# Fitting a minibinder to the helical face of a MarR family regulator

How can a small protein cover a surface where oily leucine and phenylalanine side chains sit beside charged arginines? That is the problem posed by this helical site on a DNA-binding MarR family transcriptional regulator from Verrucomicrobiota.

Target sequence: MMPNRRPISKSQYESLAAFRFSLRKFLRFSEEAAGAAGLTPQQHQALLAIKGFPGRDYVTIGELAERLQIKHHSAVGLVDRLVLEKLVQRVASAEDRRCVNIRLTSRGEAVLEELSALHREQLRRIGPELSTLLQGLGQ

Starting minibinder, 79 residues: MSEEYRRLIRELAEAVRNKDIEALKRVLNEVVENDEEMSELELFSFYEKAGTAFMFALGIEPDISFEEFLEELERIANQ

Folding the sequences together gives this model.
């Protein structure tokens, strides 16, 4: 897309900056909530990727690595730590017993559900503000 | 992925393709009215993508190219 040739106003810069600041505050809230639950940001992201995988509630190691944009051996280590903390479990695939599926445990589900409820409530609270800031950009 | 999120992303993609800022504003209003139907991940993803869409409309270049961004939106909308 070719850049917009009209100058961006000070007011538009202010709105864009405020919008991005609000998103950064939300990300900080998310990290603090995950930390209070004993998760690193990457661990939280892994639980989300497993639970939110399209069409099913489990992943292979390769699929997790792809979703997180990390190397396969890093995904193995991450899964090892999550298993040690009893947040996920390895289950042999019914389709190919040499393949291993990674699923959330009941504890992993509960932690993720609590975090998801907190995040949804925060986004509901700030959503109208975010919308107003973006709509102001078109002025 | 909820059907409401997919529909809203499709509307966002059309607004981006047509460079239609008024359509971008209308899609934002729909999200505010329909946020109870979407998960927290879908809400965050939508606002992040909407911000990127407005950056393109203002000529501020994001980290993703326009073609890559539009392809991502269309992929989500079409499953």
């Amino acid at each position: 897309m070719m850049p917009n040739r009209r100058p961006i106003s000070k007011s538009q810069y202010e709105s864009l900056a405020a919008f991005r600041f609000s998103l950064r505050k939300f990300l900080r809230f998310s990290e603090e909530a995950a930390g209070a639950a004993g998760l690193t940001p990457q661990q939280h992201q892994a639980l989300l990727a497993i639970k939110g995988f399209p069409g099913r509630d489990y992943v292979t190691i390769g699929e997790l690595a792809e979703r997180l944009q990390i190397k396969h051996h890093s995904a193995v280590g991450l899964v090892d730590r999550l298993v040690l903390e009893k947040l996920v479990q390895r289950v042999a695939s019914a389709e190919d017993r040499r393949c291993v599926n990674i699923r959330l445990t009941s504890r992993g589900e509960a932690v993720l559900e609590e975090l998801s409820a907190l995040h949804r409530e925060q986004l509901r609270r700030i959503g109208p503000e975010l919308s107003t800031l973006l709509q102001g950009l078109g002025q | 992925m909820s059907e409401e999120y997919r529909r809203l992303i499709r509307e966002l993609a059309e607004a981006v393709r047509n460079k239609d800022i008024e359509a971008l504003k209308r899609v934002l209003n729909e999200v505010v009215e329909n946020d109870e139907e979407m998960s927290e991940l879908e809400l965050f993803s939508f606002y992040e993508k909407a911000g990127t869409a407005f950056m393109f409309a203002l000529g501020i270049e994001p980290d993703i190219s326009f073609e890559e961004f539009l392809e991502e939106l269309e992929r989500i909308a079409n499953q």

All structures and binding outcomes here come from computational prediction, and none from measurement. Each variant makes replacements in the binder and is compared with the running best, initially the starting design.

## Helix 3 and its neighbours on helix 2

Q: The starting design has no dependable pose on the target, so the contacts of binder Y47 and E48, on helix 3, are unknown. Before Y47->L and E48->K go on an order sheet, are they expected to hurt binding?

A: Yes, predicted binding suffers, and the starting design stays. The variant has no dependable pose either, so contacts cannot explain the decline.

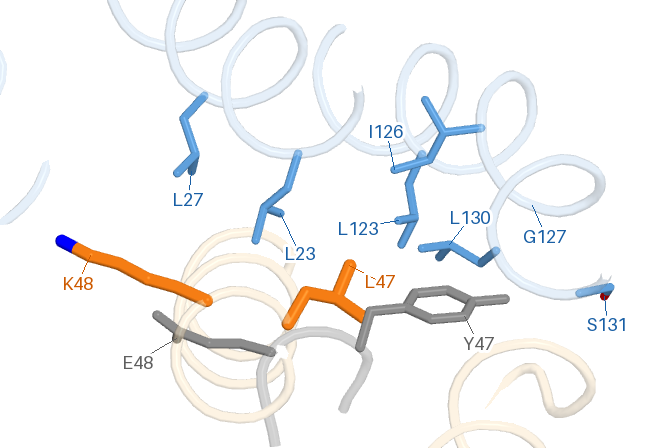
Y47->L and E48->K near target L23, L123 and L130, with old side chains gray, new ones orange and target residues blue. Each close-up shows one of several predicted models, with close polar atoms joined by dashes; the description keeps to bonds found in a majority of the models.

Q: Binder D35 on helix 2 and F54 on helix 3 likewise have no assignable contacts. Would you classify D35->S with F54->L as affinity-enhancing, affinity-reducing or neutral in the prediction?

A: Affinity-enhancing, as modelled, and this becomes the running best. A pose now emerges, with a backbone hydrogen bond between binder S35 and target R124, and binder L54 against target L137. Leucine may fit the nonpolar surface more easily than a rigid ring, but either replacement could be responsible.

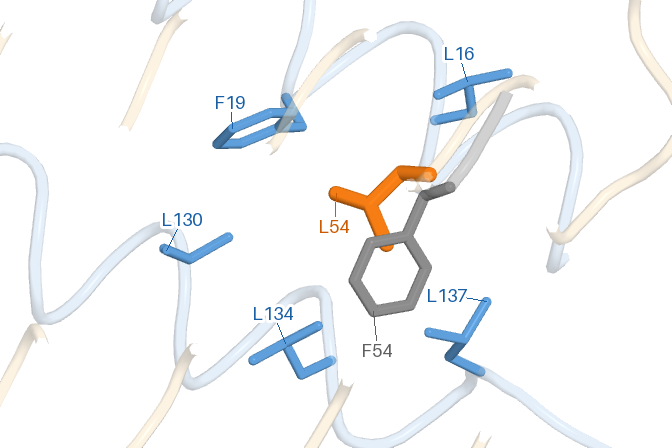
F54->L near target L16, F19 and L137, with the old binder laid onto the new pose.

Q: Binder A50, on helix 3, only grazes target F19. With A50->K, is predicted binding tightened or loosened?

A: Greatly loosened, by the look of the model, so alanine stays. The binder loses its defined placement, probably because lysine brings a charge into nonpolar surroundings that cannot compensate for stripping away its water.

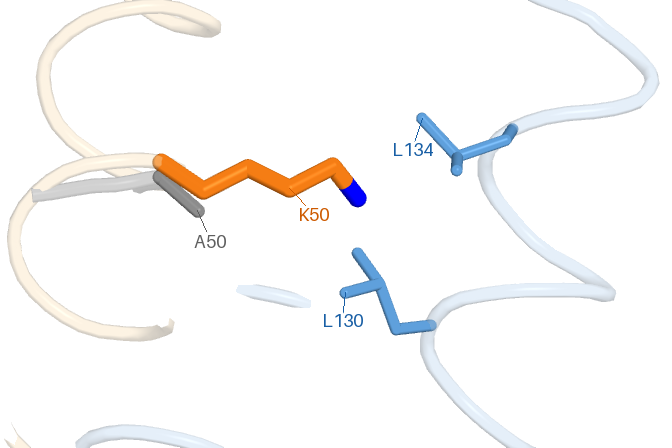
A50->K near target L130 and L134, with the variant laid onto the earlier pose.

Q: Consider L24->R with L54->F. Binder L24, on helix 2, brushes target L137, while binder L54 rests against it. Does the pair raise, lower or preserve computed binding?

A: It lowers computed binding and is dropped. No reliable pose remains. Either a charge beside the target leucine or the returning ring could be the cause.

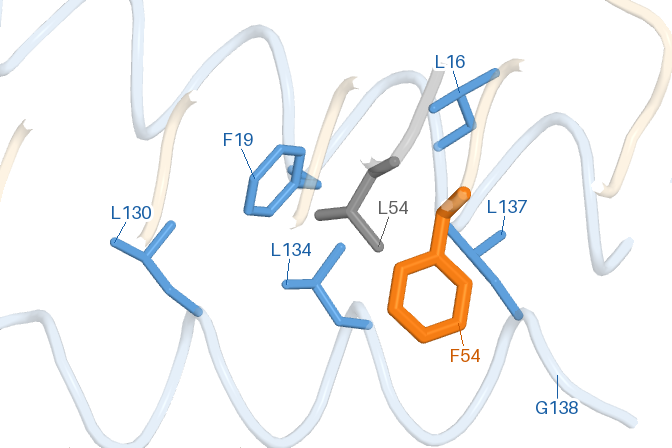
L54->F among target L16, F19, L134 and L137.

Q: Binder F44, on helix 3, nestles against target F26, L27 and L123. Before ordering F44->D, should we expect it to hurt binding?

A: Yes, predicted binding suffers badly, and phenylalanine is kept. The variant cannot be placed with confidence. Short, charged aspartate is presumably a poor substitute for a broad ring in this oily cluster.

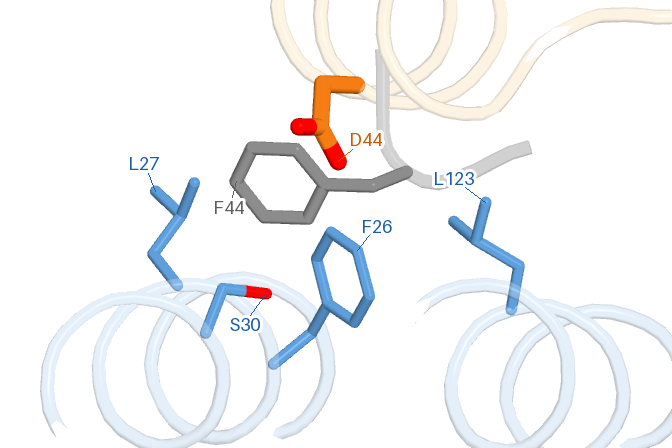
F44->D beside target F26, L27 and L123.

## The loop and the margins of helix 3

Q: Binder I60, in the loop after helix 3, contacts target I8 and Y13. Is I60->W predicted to be affinity-enhancing, affinity-reducing or neutral?

A: Affinity-reducing in the prediction, so isoleucine remains. The pose becomes uncertain. Both side chains are hydrophobic, which suggests that tryptophan's size or shape is the difficulty.

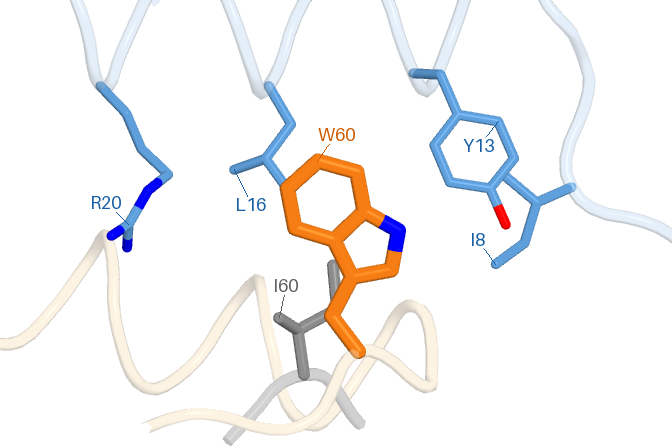
I60->W near target I8, Y13 and L16.

Q: Binder F46, on helix 3, makes no consistent contact with the target. Does F46->L tighten or loosen modelled binding?

A: It tightens modelled binding and joins the running best. The leucine has no consistent target contact either. Elsewhere, binder L24 now meets target L134, binder L28 meets target S131, and binder K25 gains a backbone hydrogen bond with target Q135, while binder L58 leaves target L137. The effect seems indirect, perhaps through how the binder's helices settle together.

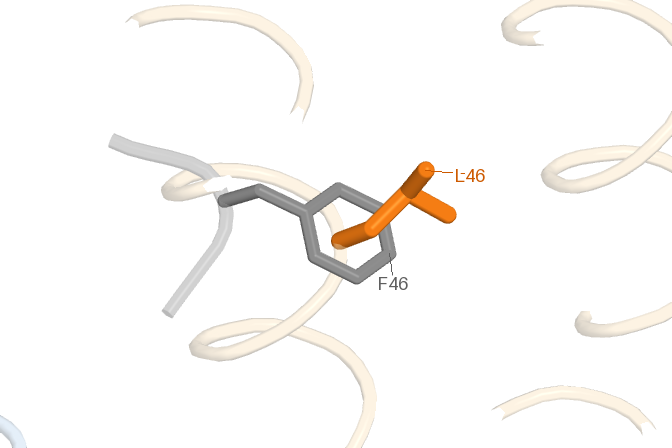
F46->L, with no target residue close enough to be drawn.

## Helix 2 and the target's C-terminal stretch

Q: Consider K25->M with V32->L, both on helix 2. Binder K25 lies along target L134 and Q135, shares a backbone hydrogen bond with the latter, and hydrogen-bonds to the backbone of target L137. Binder V32 sits against target G127 and P128. Is predicted binding raised, lowered or preserved?

A: Predicted binding is sharply lowered, and neither replacement is kept. No clear pose survives. Methionine lacks lysine's hydrogen-bonding amine, and leucine may crowd the target helix, but the two effects cannot be separated.

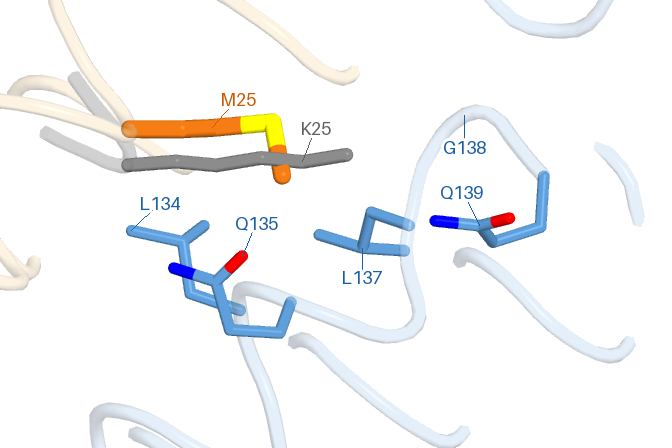
K25->M near target L134, Q135 and L137, with the variant laid onto the earlier pose.

Q: Binder M1, at the chain's start, has no lasting target contact, whereas binder L24 leans on target L134. Before M1->L and L24->I go on the order sheet, do they hurt computed binding?

A: Yes, computed binding suffers severely, and both are discarded. The binder's position is no longer clear. Isoleucine branches nearer the backbone and might disturb helix 2, though this variant does not isolate it.

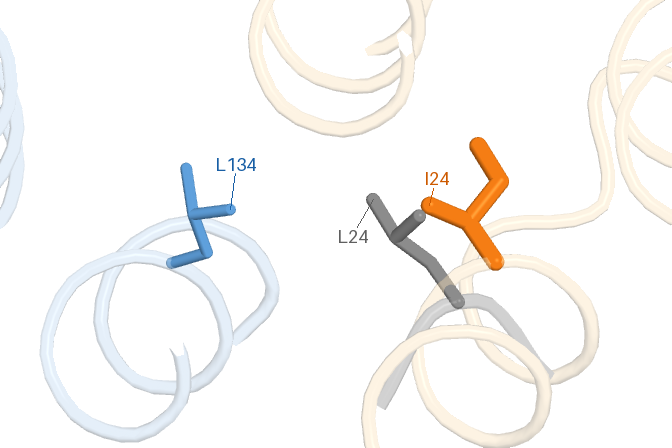
L24->I beside target L134.

Q: K25->Y alone replaces the binder lysine that contacts target L134, Q135 and L137. How would you classify its expected effect on affinity: enhancing, reducing or neutral?

A: Strongly affinity-reducing, as predicted, so lysine stays. There is no trustworthy pose. A stiff ring probably cannot reproduce the way flexible lysine reaches the target backbone.

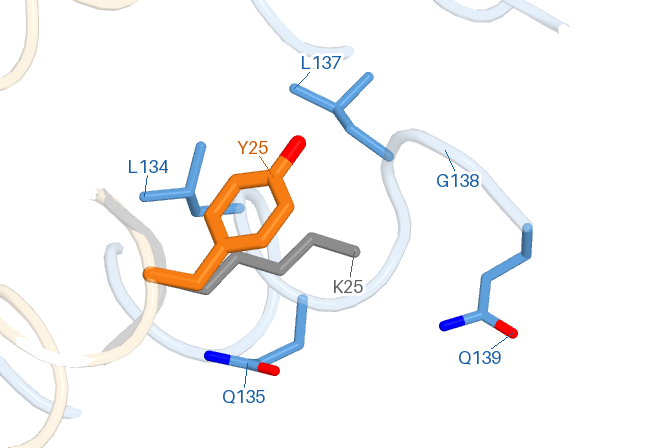
K25->Y near target L134, Q135 and L137, with the variant laid onto the earlier pose.

Q: K25->E reverses the charge of that same side chain beside target L134, Q135 and L137. Is modelled binding tightened or loosened?

A: Much loosened in the model, leaving the running best unchanged. Again the pose is unresolved. Methionine, tyrosine and glutamate all lack an amine on a long flexible arm, which suggests that this hydrogen-bond donor matters.

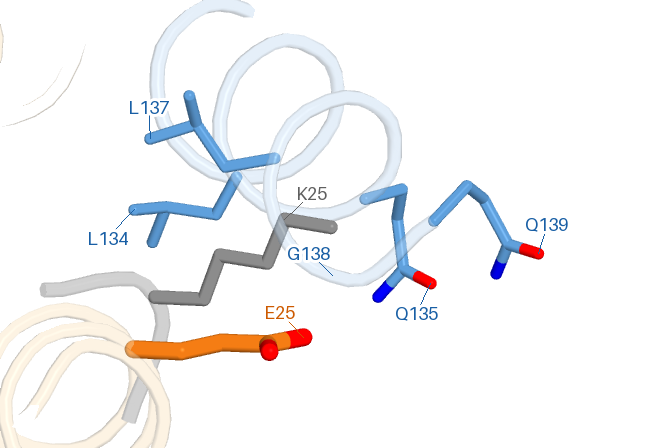
K25->E near target L134, Q135 and L137.

## Along helix 3 and its flanking loops

Q: Consider V16->Q with F44->L. Binder V16, on helix 1, has no regular target contact, while binder F44 at this stage touches target L23, F26 and L27. Does the pair raise, lower or preserve predicted binding?

A: It lowers predicted binding greatly and is set aside. Binder L44 keeps target F26 and L27 but misses target L23, and binder Q16 makes no regular contact. Binder E40 gains a hydrogen bond to target H119 but stops resting on target R120, and binder K25 loses its backbone bond with target Q135. Leucine may underfill the patch, although glutamine could also unsettle the binder's fold.

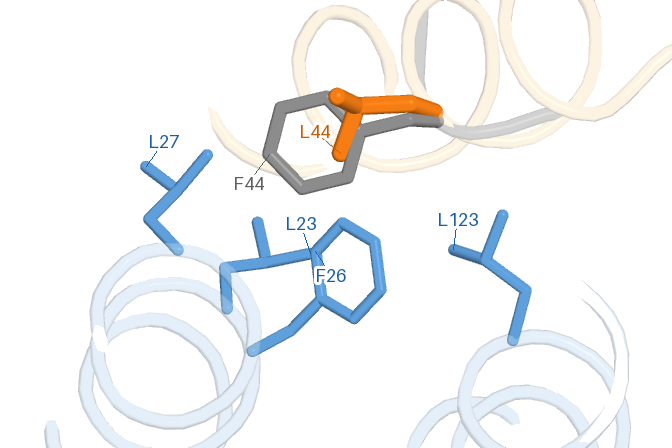
F44->L among target L23, F26, L27 and L123.

Q: K19->R changes a binder loop residue with no stable target contact, and F44->I changes the ring lying against target L23, F26 and L27. Before we order them, is binding expected to suffer?

A: Yes, predicted binding suffers heavily, and neither is retained. No convincing pose is found. Every variant lacking binder F44 fares far worse, pointing to a need for its ring, though only the aspartate replacement is tested alone.

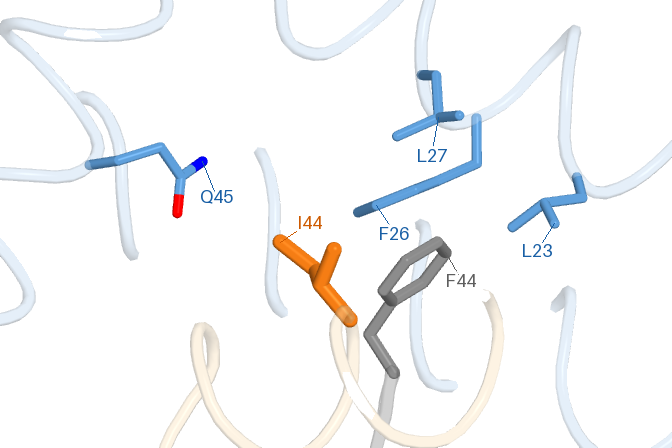
F44->I near target L23, F26 and L27.

Q: On helix 3, binder A50 just reaches target F19, and binder G51 skims target L16 and F19. Is A50->M with G51->E computed to be affinity-enhancing, affinity-reducing or neutral?

A: Affinity-enhancing, as computed, and both enter the running best. Binder M50 meets target F19 and L134. Binder E51 lies against target F19, R20 and L23, forming a salt bridge with the arginine.

Elsewhere, binder E40 gains a hydrogen bond to target H119, binder Y47 reaches target L23, and binder L54 trades target L16 for F19. Binder L24 leaves target L134, and binder K25 loses its backbone bond with target Q135. Methionine plausibly fills space without the charge that lysine brings there, while glutamate finds an opposite charge, but neither can be credited alone.

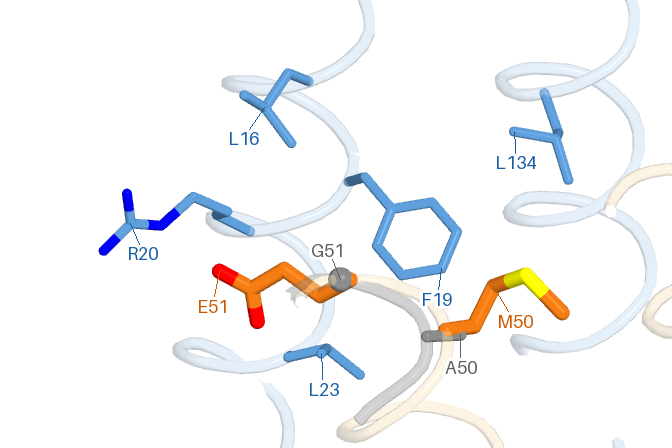
A50->M and G51->E near target F19, R20, L23 and L134.

Q: Binder P62, in the loop beyond helix 3, has no persistent target contact. With P62->A, is predicted binding tightened or loosened?

A: Seemingly neither: the prediction is about the same, and the running best keeps proline. Alanine also makes no persistent contact, consistent with a position outside the interface.

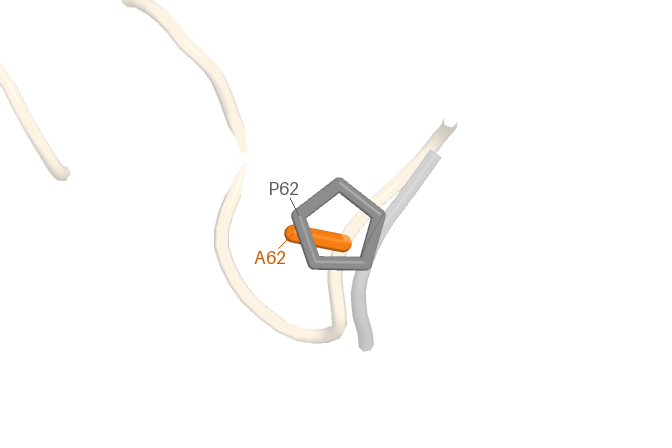
P62->A, with no target residue near enough to be drawn.

Q: Consider E40->A, at the start of helix 3. Binder E40 hydrogen-bonds to target S116 and H119 and lies against both, as well as target R120. Does the replacement raise, lower or preserve modelled binding?

A: It raises modelled binding and is carried forward. Binder A40 sits against target H119 and R120 without those hydrogen bonds. Perhaps they do not repay the cost of partly burying a charge, and alanine also suits a helix well.

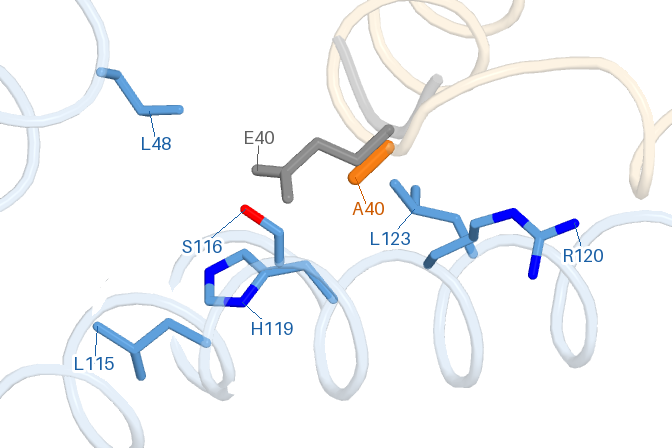
E40->A beside target S116, H119 and R120.

Q: Binder S39, in the loop before helix 3, lightly touches target R120. Binder E51 contacts target F19 and L23 and pairs with target R20. Before S39->L and E51->R go on the order sheet, do they hurt predicted binding?

A: Yes, predicted binding suffers greatly, and both are rejected. The pose shifts, with binder R51 touching only target F19 and binder L39 making no steady contact. Binder F44 gains target L23 and binder L58 gains target L137, but binder K25 loses its hold on target L137 and binder V32 leaves target P128. Swapping a salt bridge for repulsion is a likely cause, though the loop replacement may contribute.

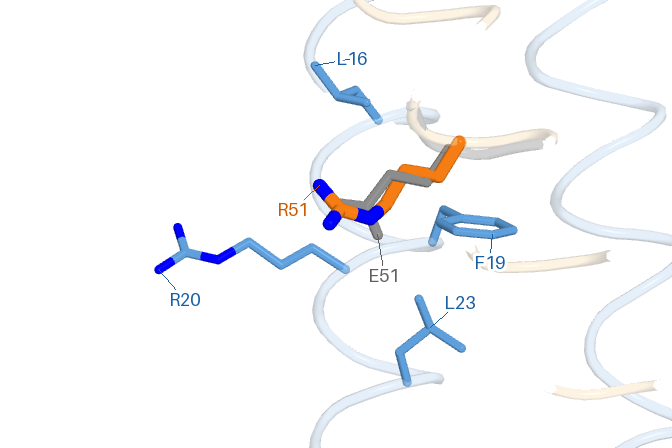
E51->R near target F19, R20 and L23.

## The interface as a whole

The overall best carries D35->S, E40->A, F46->L, A50->M, G51->E and F54->L. It is predicted to bind far better than the start, with a confidently modelled interface.

Final sequence: MSEEYRRLIRELAEAVRNKDIEALKRVLNEVVENSEEMSALELFSLYEKMETALMFALGIEPDISFEEFLEELERIANQ

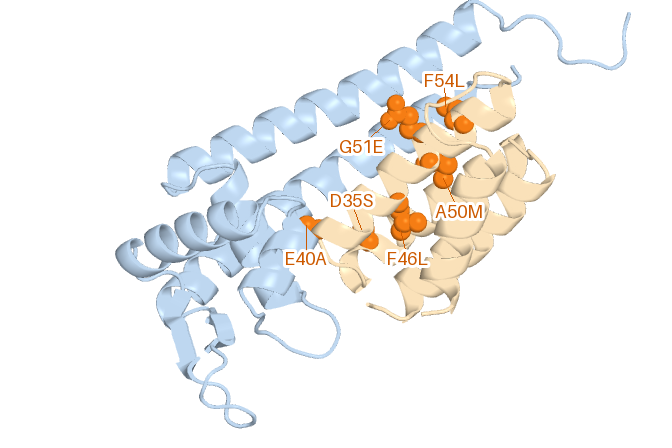
The whole final complex, with the target pale blue, the binder pale orange and side chains that differ from the start as orange spheres.

The predictions favor a largely hydrophobic face on helix 3. Aromatic binder F44 covers target F26, L27 and L123, while binder Y47 spans target L23, I126 and L130 and hydrogen-bonds to the backbone of target L123. Nonpolar binder M50 and L54 together cover target L16, F19, L134 and L137. At the edges, the predictions prefer small alanine at binder position 40 and isoleucine at 60, with leucine at 46 apparently helping indirectly.

Polar groups are favored where they have suitable partners: acidic binder E51 and E36 with target R20 and R124 respectively, binder S35 with target R124, and binder K25 with the backbone of target L137. Binder L28 and V32 add nonpolar contact along helix 2.

The predictions disfavor aspartate at binder position 44, lysine at 50, tryptophan at 60 and the loss of lysine at 25. Paired replacements also suggest, less firmly, avoiding aliphatic substitutes for binder F44, changes to binder L24, and a positive charge facing target R20.